The starting design was a 120-residue nanobody (VHH) directed at a DUF6265 domain-containing protein from Pseudomonadota. All structures and binding effects described here were predicted by computation, and none was measured experimentally.

Starting design: QVQLVESGGGLVQAGGSLRLSCAASGSTNLIFFMGWYRQAPGKQRELVAAIFAGGATEYGDFVKGRFTISRGNAKNTVYLQMNSLSVEDTAVYYCAAVSFLLSSDLRMYWGQGTQVTVSS

Target: MIKLLKSAMIAAALLSGACAAQAQTAAPLAVATIDDAAWLAGRWVGEGFGGQMEEAWTPPVGGQMVGHFRYWRDGQPQFYEFLMMDVVEGGVRMRVKHFNPDMVGWEEKAEWVTFEPVSAGPDALIFNGLEIRREGADRIVMTIRLRHGETITEEILRFQRAPL

Residues are numbered sequentially along each chain rather than by an antibody scheme. In the starting model, all three binding loops met the target. From CDR1, Leu30 lay against target Glu107, and Phe32 against target Phe79 and Trp106. From CDR2, Ala53 and Ala56 touched target Trp106 and Gln78, respectively, and Glu58 formed a salt bridge with target Arg73. CDR3 ran alongside the target's strands, with backbone hydrogen bonds from Leu102 to target Thr114 and from Leu106 and Met108 to target Arg147. In the same loop, Phe100 rested on target His98 and Val113, and Asp105 paired with target Arg145 and Arg147. Each mutant was compared with the parent sequence, meaning the best design up to that point.

Introduced into the starting design, L106E in CDR3 produced a large loss in predicted binding. Leu106 had packed against target Ile144 and Leu146 while its backbone bonded to Arg147. The mutant could not be placed reliably on the target, so its contacts were unknown, but a carboxylate would probably be costly to bury against two aliphatic side chains.

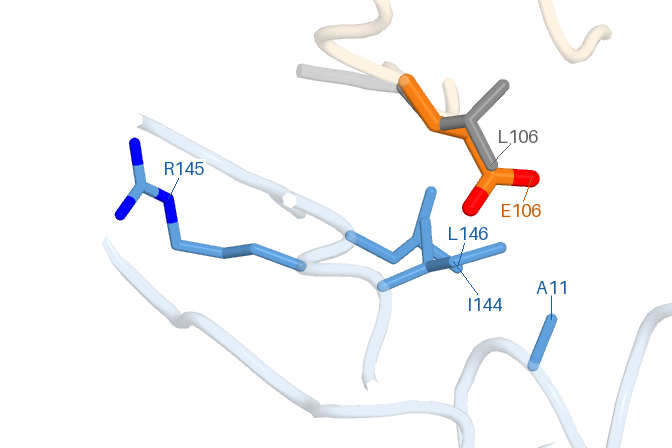
L106E laid onto the parent pose near target Ile144, Arg145 and Leu146, with the old side chain gray, the new one orange and target residues blue. In every panel, a dashed line is a polar contact in that particular model; the text follows the consensus of the predictions, so the two can differ.

Binding computed for L102I, also in CDR3, was essentially unaltered, and leucine was retained. Leu102 had touched target Glu111 and paired with the backbone of Thr114. Ile102 held no consistent contact, the pose shifted, and binder Leu106 left target Ile144. These losses did not explain the neutral result.

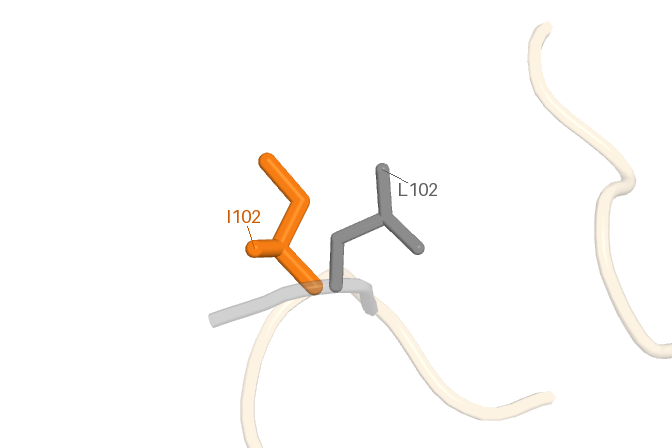
L102I with the parent laid onto the mutant pose and no target residue near enough to be drawn.

Swapping in A53V in CDR2 gave a stronger predicted binder, which became the parent sequence. Ala53 had reached only target Trp106, whereas valine also reached Phe79. Its added methyl groups probably filled space beside these aromatic rings. Elsewhere, the gains included a contact between binder Phe52 and target Tyr71, although binder Phe100 lost target Val113.

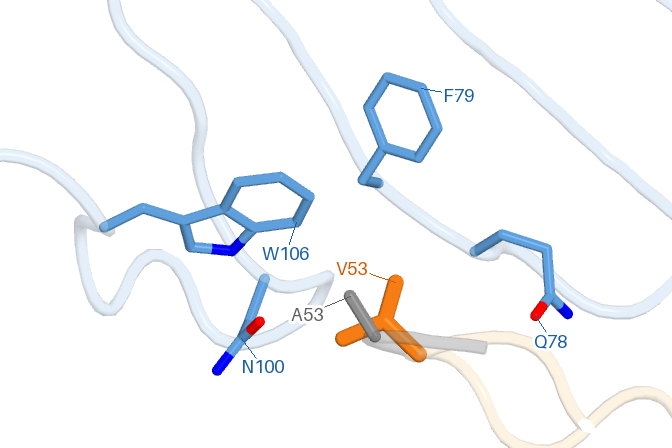
A53V with target Gln78, Phe79, Asn100 and Trp106.

The F33D mutant was predicted to perform worse than the parent sequence and was set aside. Phe33, in CDR1, had rested on Leu5 in a target helix, while aspartate found no lasting partner. Binder Leu47 and Glu58 also lost contact with that leucine. A short, charged side chain was probably a poor replacement for a ring in these nonpolar surroundings.

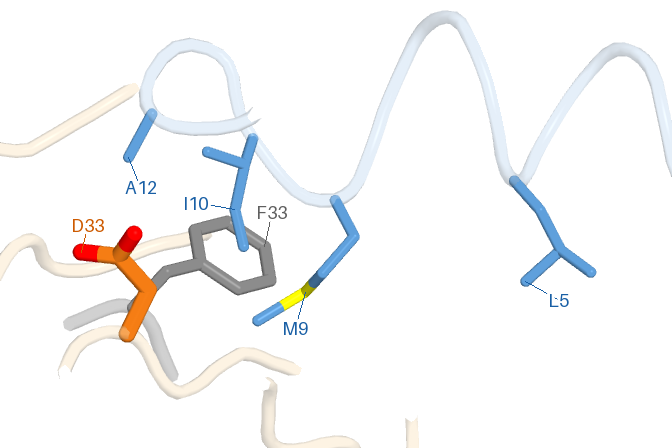
F33D with target Leu5, Met9, Ile10 and Ala12.

The CDR2 substitution A56G left the modelled stability of the complex about the same and was not kept. Removing the methyl group ended packing against target Arg73, but the backbone hydrogen bond to target Gln78 survived. The backbone of binder Thr57 gained a bond to that arginine, which may have offset the loss.

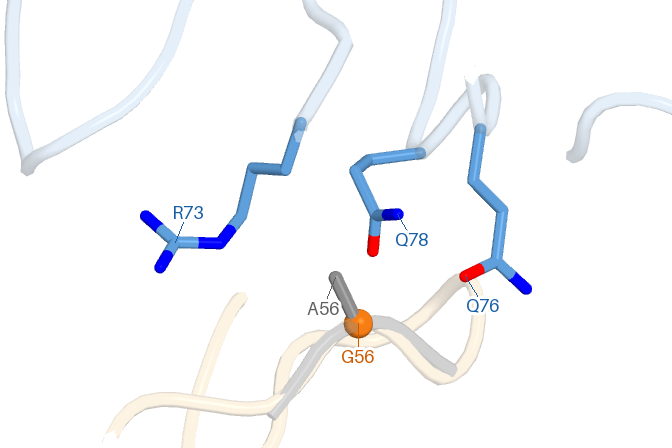
A56G with target Arg73, Gln76 and Gln78.

Placed in the parent sequence, L106W caused a large drop in predicted binding and was rejected. Leucine had fitted against target Ile144 and Leu146, with backbone bonds to Arg145 and Arg147, whereas the mutant yielded no dependable binding geometry. Together with the glutamate result, this suggested that the site limited size or shape as well as charge.

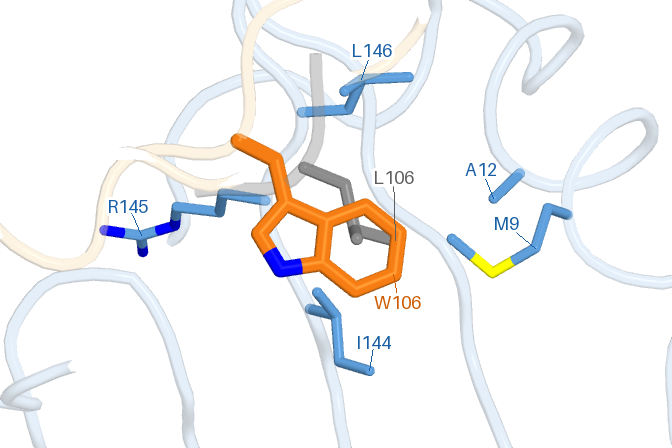
L106W with target Met9, Ala12, Ile144, Arg145 and Leu146.

The calculation for F52V in CDR2 indicated weaker binding, so phenylalanine stayed. Its ring had lain against target Tyr71, Arg73 and Gln78, and valine maintained none of these contacts. The nanobody shifted, moving its Phe32 from target Phe79 to His98 and Val113. The broad ring at position 52 therefore appeared to help set the binder's orientation.

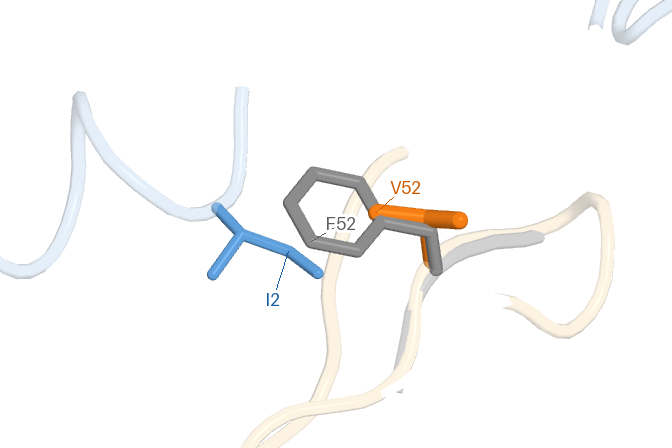
F52V near target Ile2, with the parent laid onto the mutant pose.

With F33Y swapped in, the nanobody was expected to bind more strongly, and the substitution was carried forward. Unlike phenylalanine, Tyr33 had no persistent contact with target Leu5 in this model, and binder Phe32, Tyr37 and Leu47 also lost contacts near the target's N terminus. The contacts did not account for the gain, though the contrast with aspartate suggested a preference for an aromatic ring.

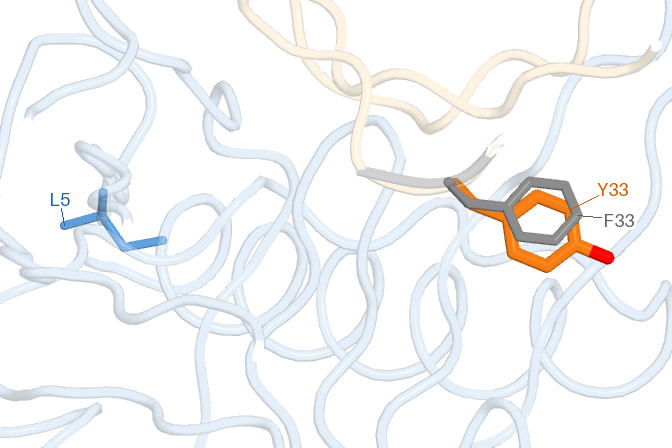
F33Y with target Leu5.

Against the target, the F52Q mutant performed far worse in the predictions than the parent sequence and was dropped. Gln52 touched target Trp106 in place of Tyr71, Arg73 and Gln78. The pose moved, and binder Phe32 and Val53 both lost target Phe79. Like valine, the longer, polar glutamine seemed unable to supply the flat packing surface of phenylalanine.

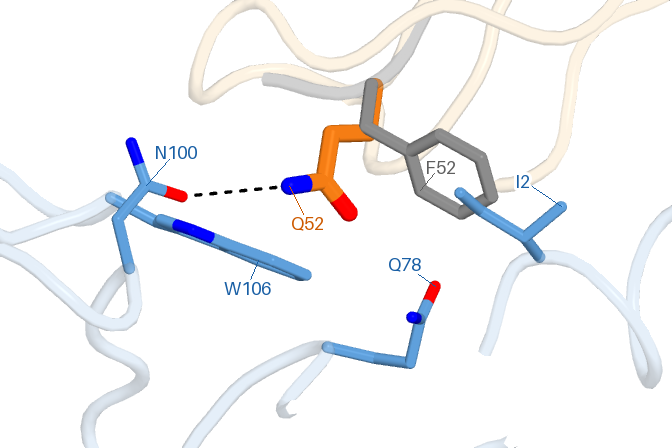
F52Q with target Ile2, Gln78, Asn100 and Trp106, the parent being laid onto the mutant pose.

S104V in CDR3 strongly destabilized the modelled complex and was not adopted. Ser104 had paired with the backbone of target Thr114, touched Phe115 and hydrogen-bonded to the backbone of Asn128. Valine only packed against target Asn128. Its branched side chain may have been too bulky to let the loop lie close to the strand.

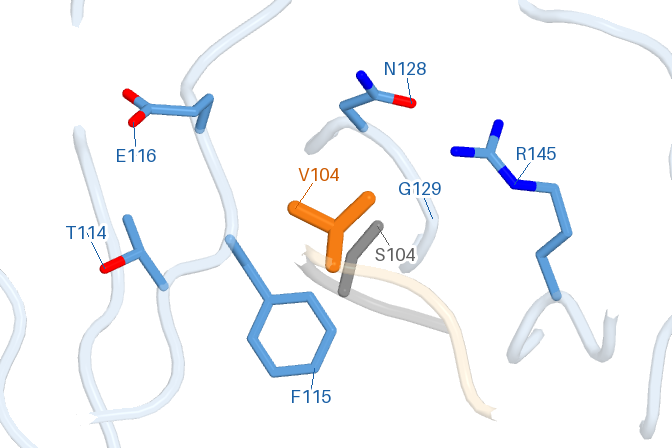
S104V with target Thr114, Phe115, Asn128 and Gly129, the parent being laid onto the mutant pose.

Introduced at the same position, S104G produced a gain in predicted binding and entered the parent sequence. Glycine lacked serine's hydrogen bonds in this model and only grazed target Val113, Thr114, Phe115 and Ile144, so the contacts alone did not explain the gain. The order of glycine, serine and valine was consistent with a tight space or a need for backbone flexibility.

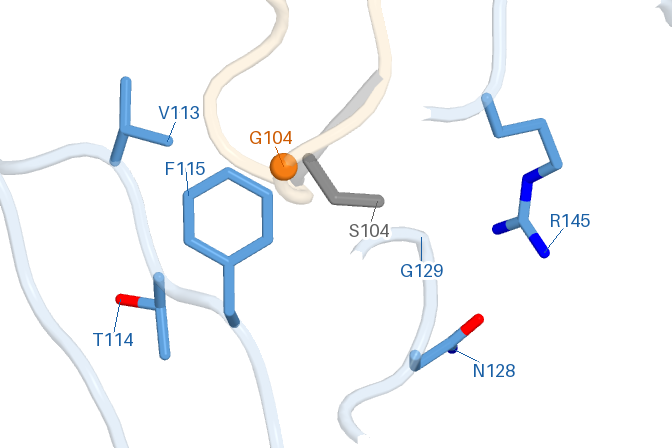
S104G with target Val113, Thr114, Phe115 and Asn128.

Computed binding for E58D in CDR2 was about unchanged, and glutamate remained. The shorter aspartate preserved the salt bridge to target Arg73 but no longer reached target Leu5, which also lost its contacts with binder framework residue Tyr37. Keeping the charge pair may have been sufficient at this position.

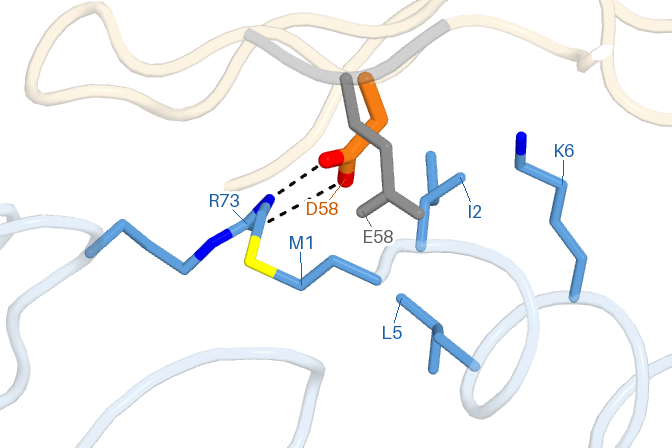
E58D with target Ile2, Leu5, Lys6 and Arg73.

Swapping in N29Y in CDR1 gave an equally good predicted binder, and the parent sequence stood. Asn29 had hydrogen-bonded to the backbone of target Trp106. Tyrosine instead lay against target Trp106, Glu107 and Glu111 and bonded to the last of these, while binder Phe32 lost target Trp106. The new interactions apparently balanced those given up.

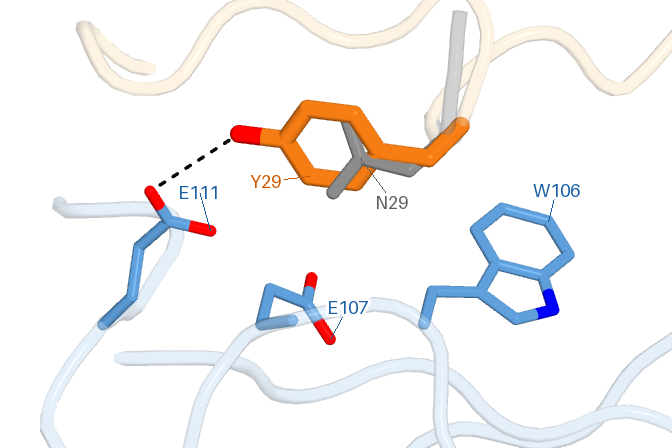
N29Y with target Trp106, Glu107 and Glu111.

The double mutant carrying V53P and M108I was predicted to perform on a par with the parent sequence, and neither substitution was kept. In CDR2, Pro53 retained target Trp106 but exchanged Phe79 for Gln78. In CDR3, Ile108 preserved the backbone bond to target Arg147 and added packing against Leu5, Leu146 and His148. The two changes could have been individually neutral or could have cancelled.

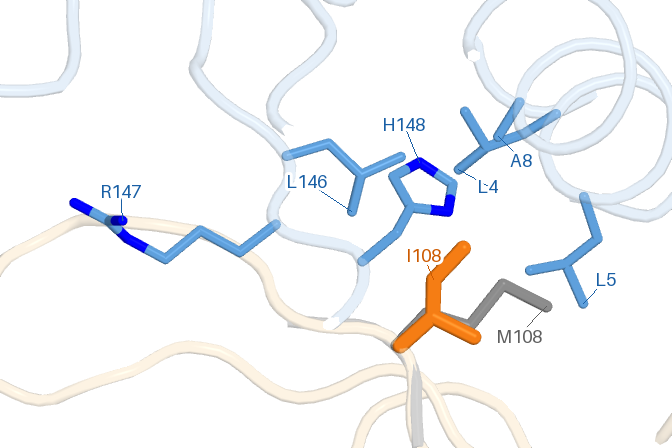
M108I with target Leu5, Leu146, Arg147 and His148.

Together, F52I and L106F greatly destabilized the predicted complex and were discarded. Ile52 kept target Gln78 but lost Leu5, Tyr71 and Arg73. Phe106 still met target Ile144 and Leu146, but lost Phe49 and the backbone bond to Arg145. Both changes resembled earlier unfavorable ones, removing the ring at position 52 and adding one at 106, but their shares of the loss could not be separated.

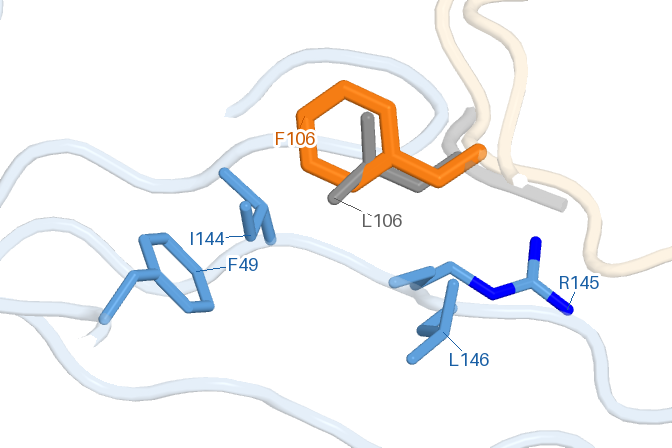
L106F with target Phe49, Ile144, Arg145 and Leu146.

Introduced jointly into CDR3, D105G and L106M improved predicted binding, and both were carried forward. Gly105 gave up the salt bridges to target Arg145 and Arg147 and made only glancing contacts. Met106 preserved leucine's backbone bonds and its packing against target Phe49, Ile144 and Leu146, and also reached Glu155. A more pliable loop bearing an unbranched hydrophobic side chain may have fitted the strand better, although neither substitution was tested alone.

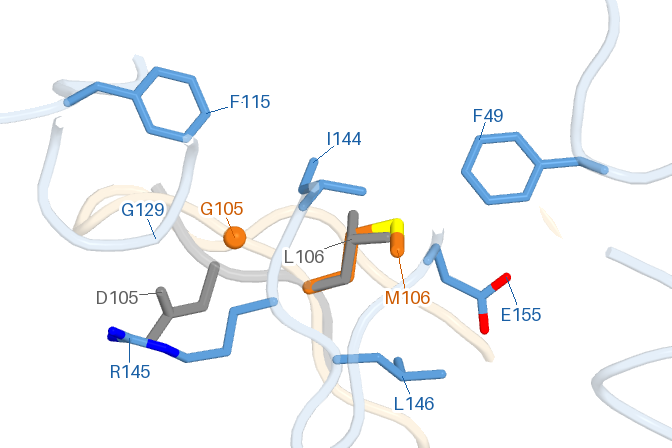
D105G and L106M with target Phe49, Phe115, Ile144, Arg145, Leu146 and Glu155.

Binding computed for G54Y in CDR2 was weaker, and glycine was retained. The Gly54 backbone had hydrogen-bonded to target Gln76 and Gln78. Tyrosine instead bonded to target Tyr71 and packed against it, Arg73, Gln78 and Phe79. Binder Phe52 meanwhile lost target Tyr71 and Arg73, suggesting that the new ring competed for a surface that was already well occupied.

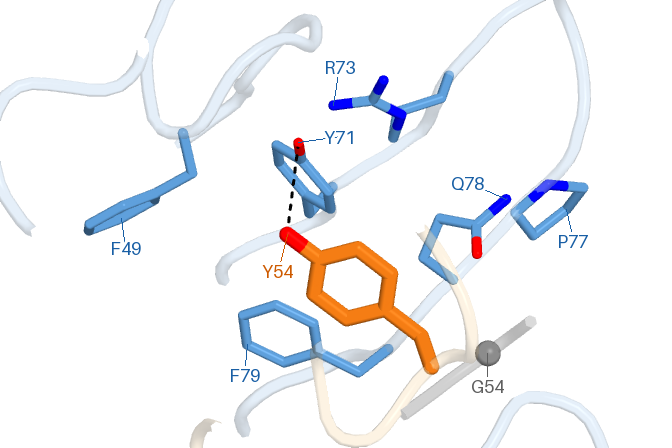
G54Y with target Tyr71, Arg73, Gln78 and Phe79.

The best design overall combined F33Y, A53V, S104G, D105G and L106M. It was predicted to bind far better than the starting design, and its interface was modelled with confidence.

Final design: QVQLVESGGGLVQAGGSLRLSCAASGSTNLIFYMGWYRQAPGKQRELVAAIFVGGATEYGDFVKGRFTISRGNAKNTVYLQMNSLSVEDTAVYYCAAVSFLLSGGMRMYWGQGTQVTVSS

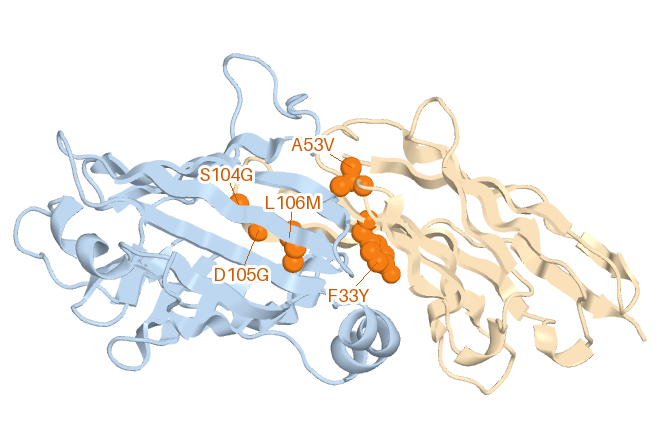
The whole final complex, with the target pale blue, the binder pale orange and side chains that differ from the start as orange spheres.

In CDR1 and CDR2, the predictions favored aromatic and compact nonpolar side chains. Binder Phe52 covered target Tyr71, Arg73 and Gln78, and every mutant lacking it fared worse. Binder Val53 was preferred to alanine and joined Phe32 and Phe100 on target Phe79 and Trp106. Tyrosine was the best residue tried at position 33 and touched target Leu5 in the final model. Backbone hydrogen bonds from binder residues 54 to 56 held target Gln78, and either acidic residue at position 58 paired with target Arg73.

In CDR3, the predictions favored close backbone pairing with target Thr114, Arg145 and Arg147. This went with glycine at position 104, which bonded to target Thr114 in the final model, and a nonaromatic hydrophobic side chain at 106 against target Ile144 and Leu146. Met106 combined with Gly105 did best, despite the lost salt bridges. The changes to avoid, on these predictions, were an acidic residue at binder position 33 or 106, a bulky ring at 54 or 106, valine at 104, and removal of the ring at 52.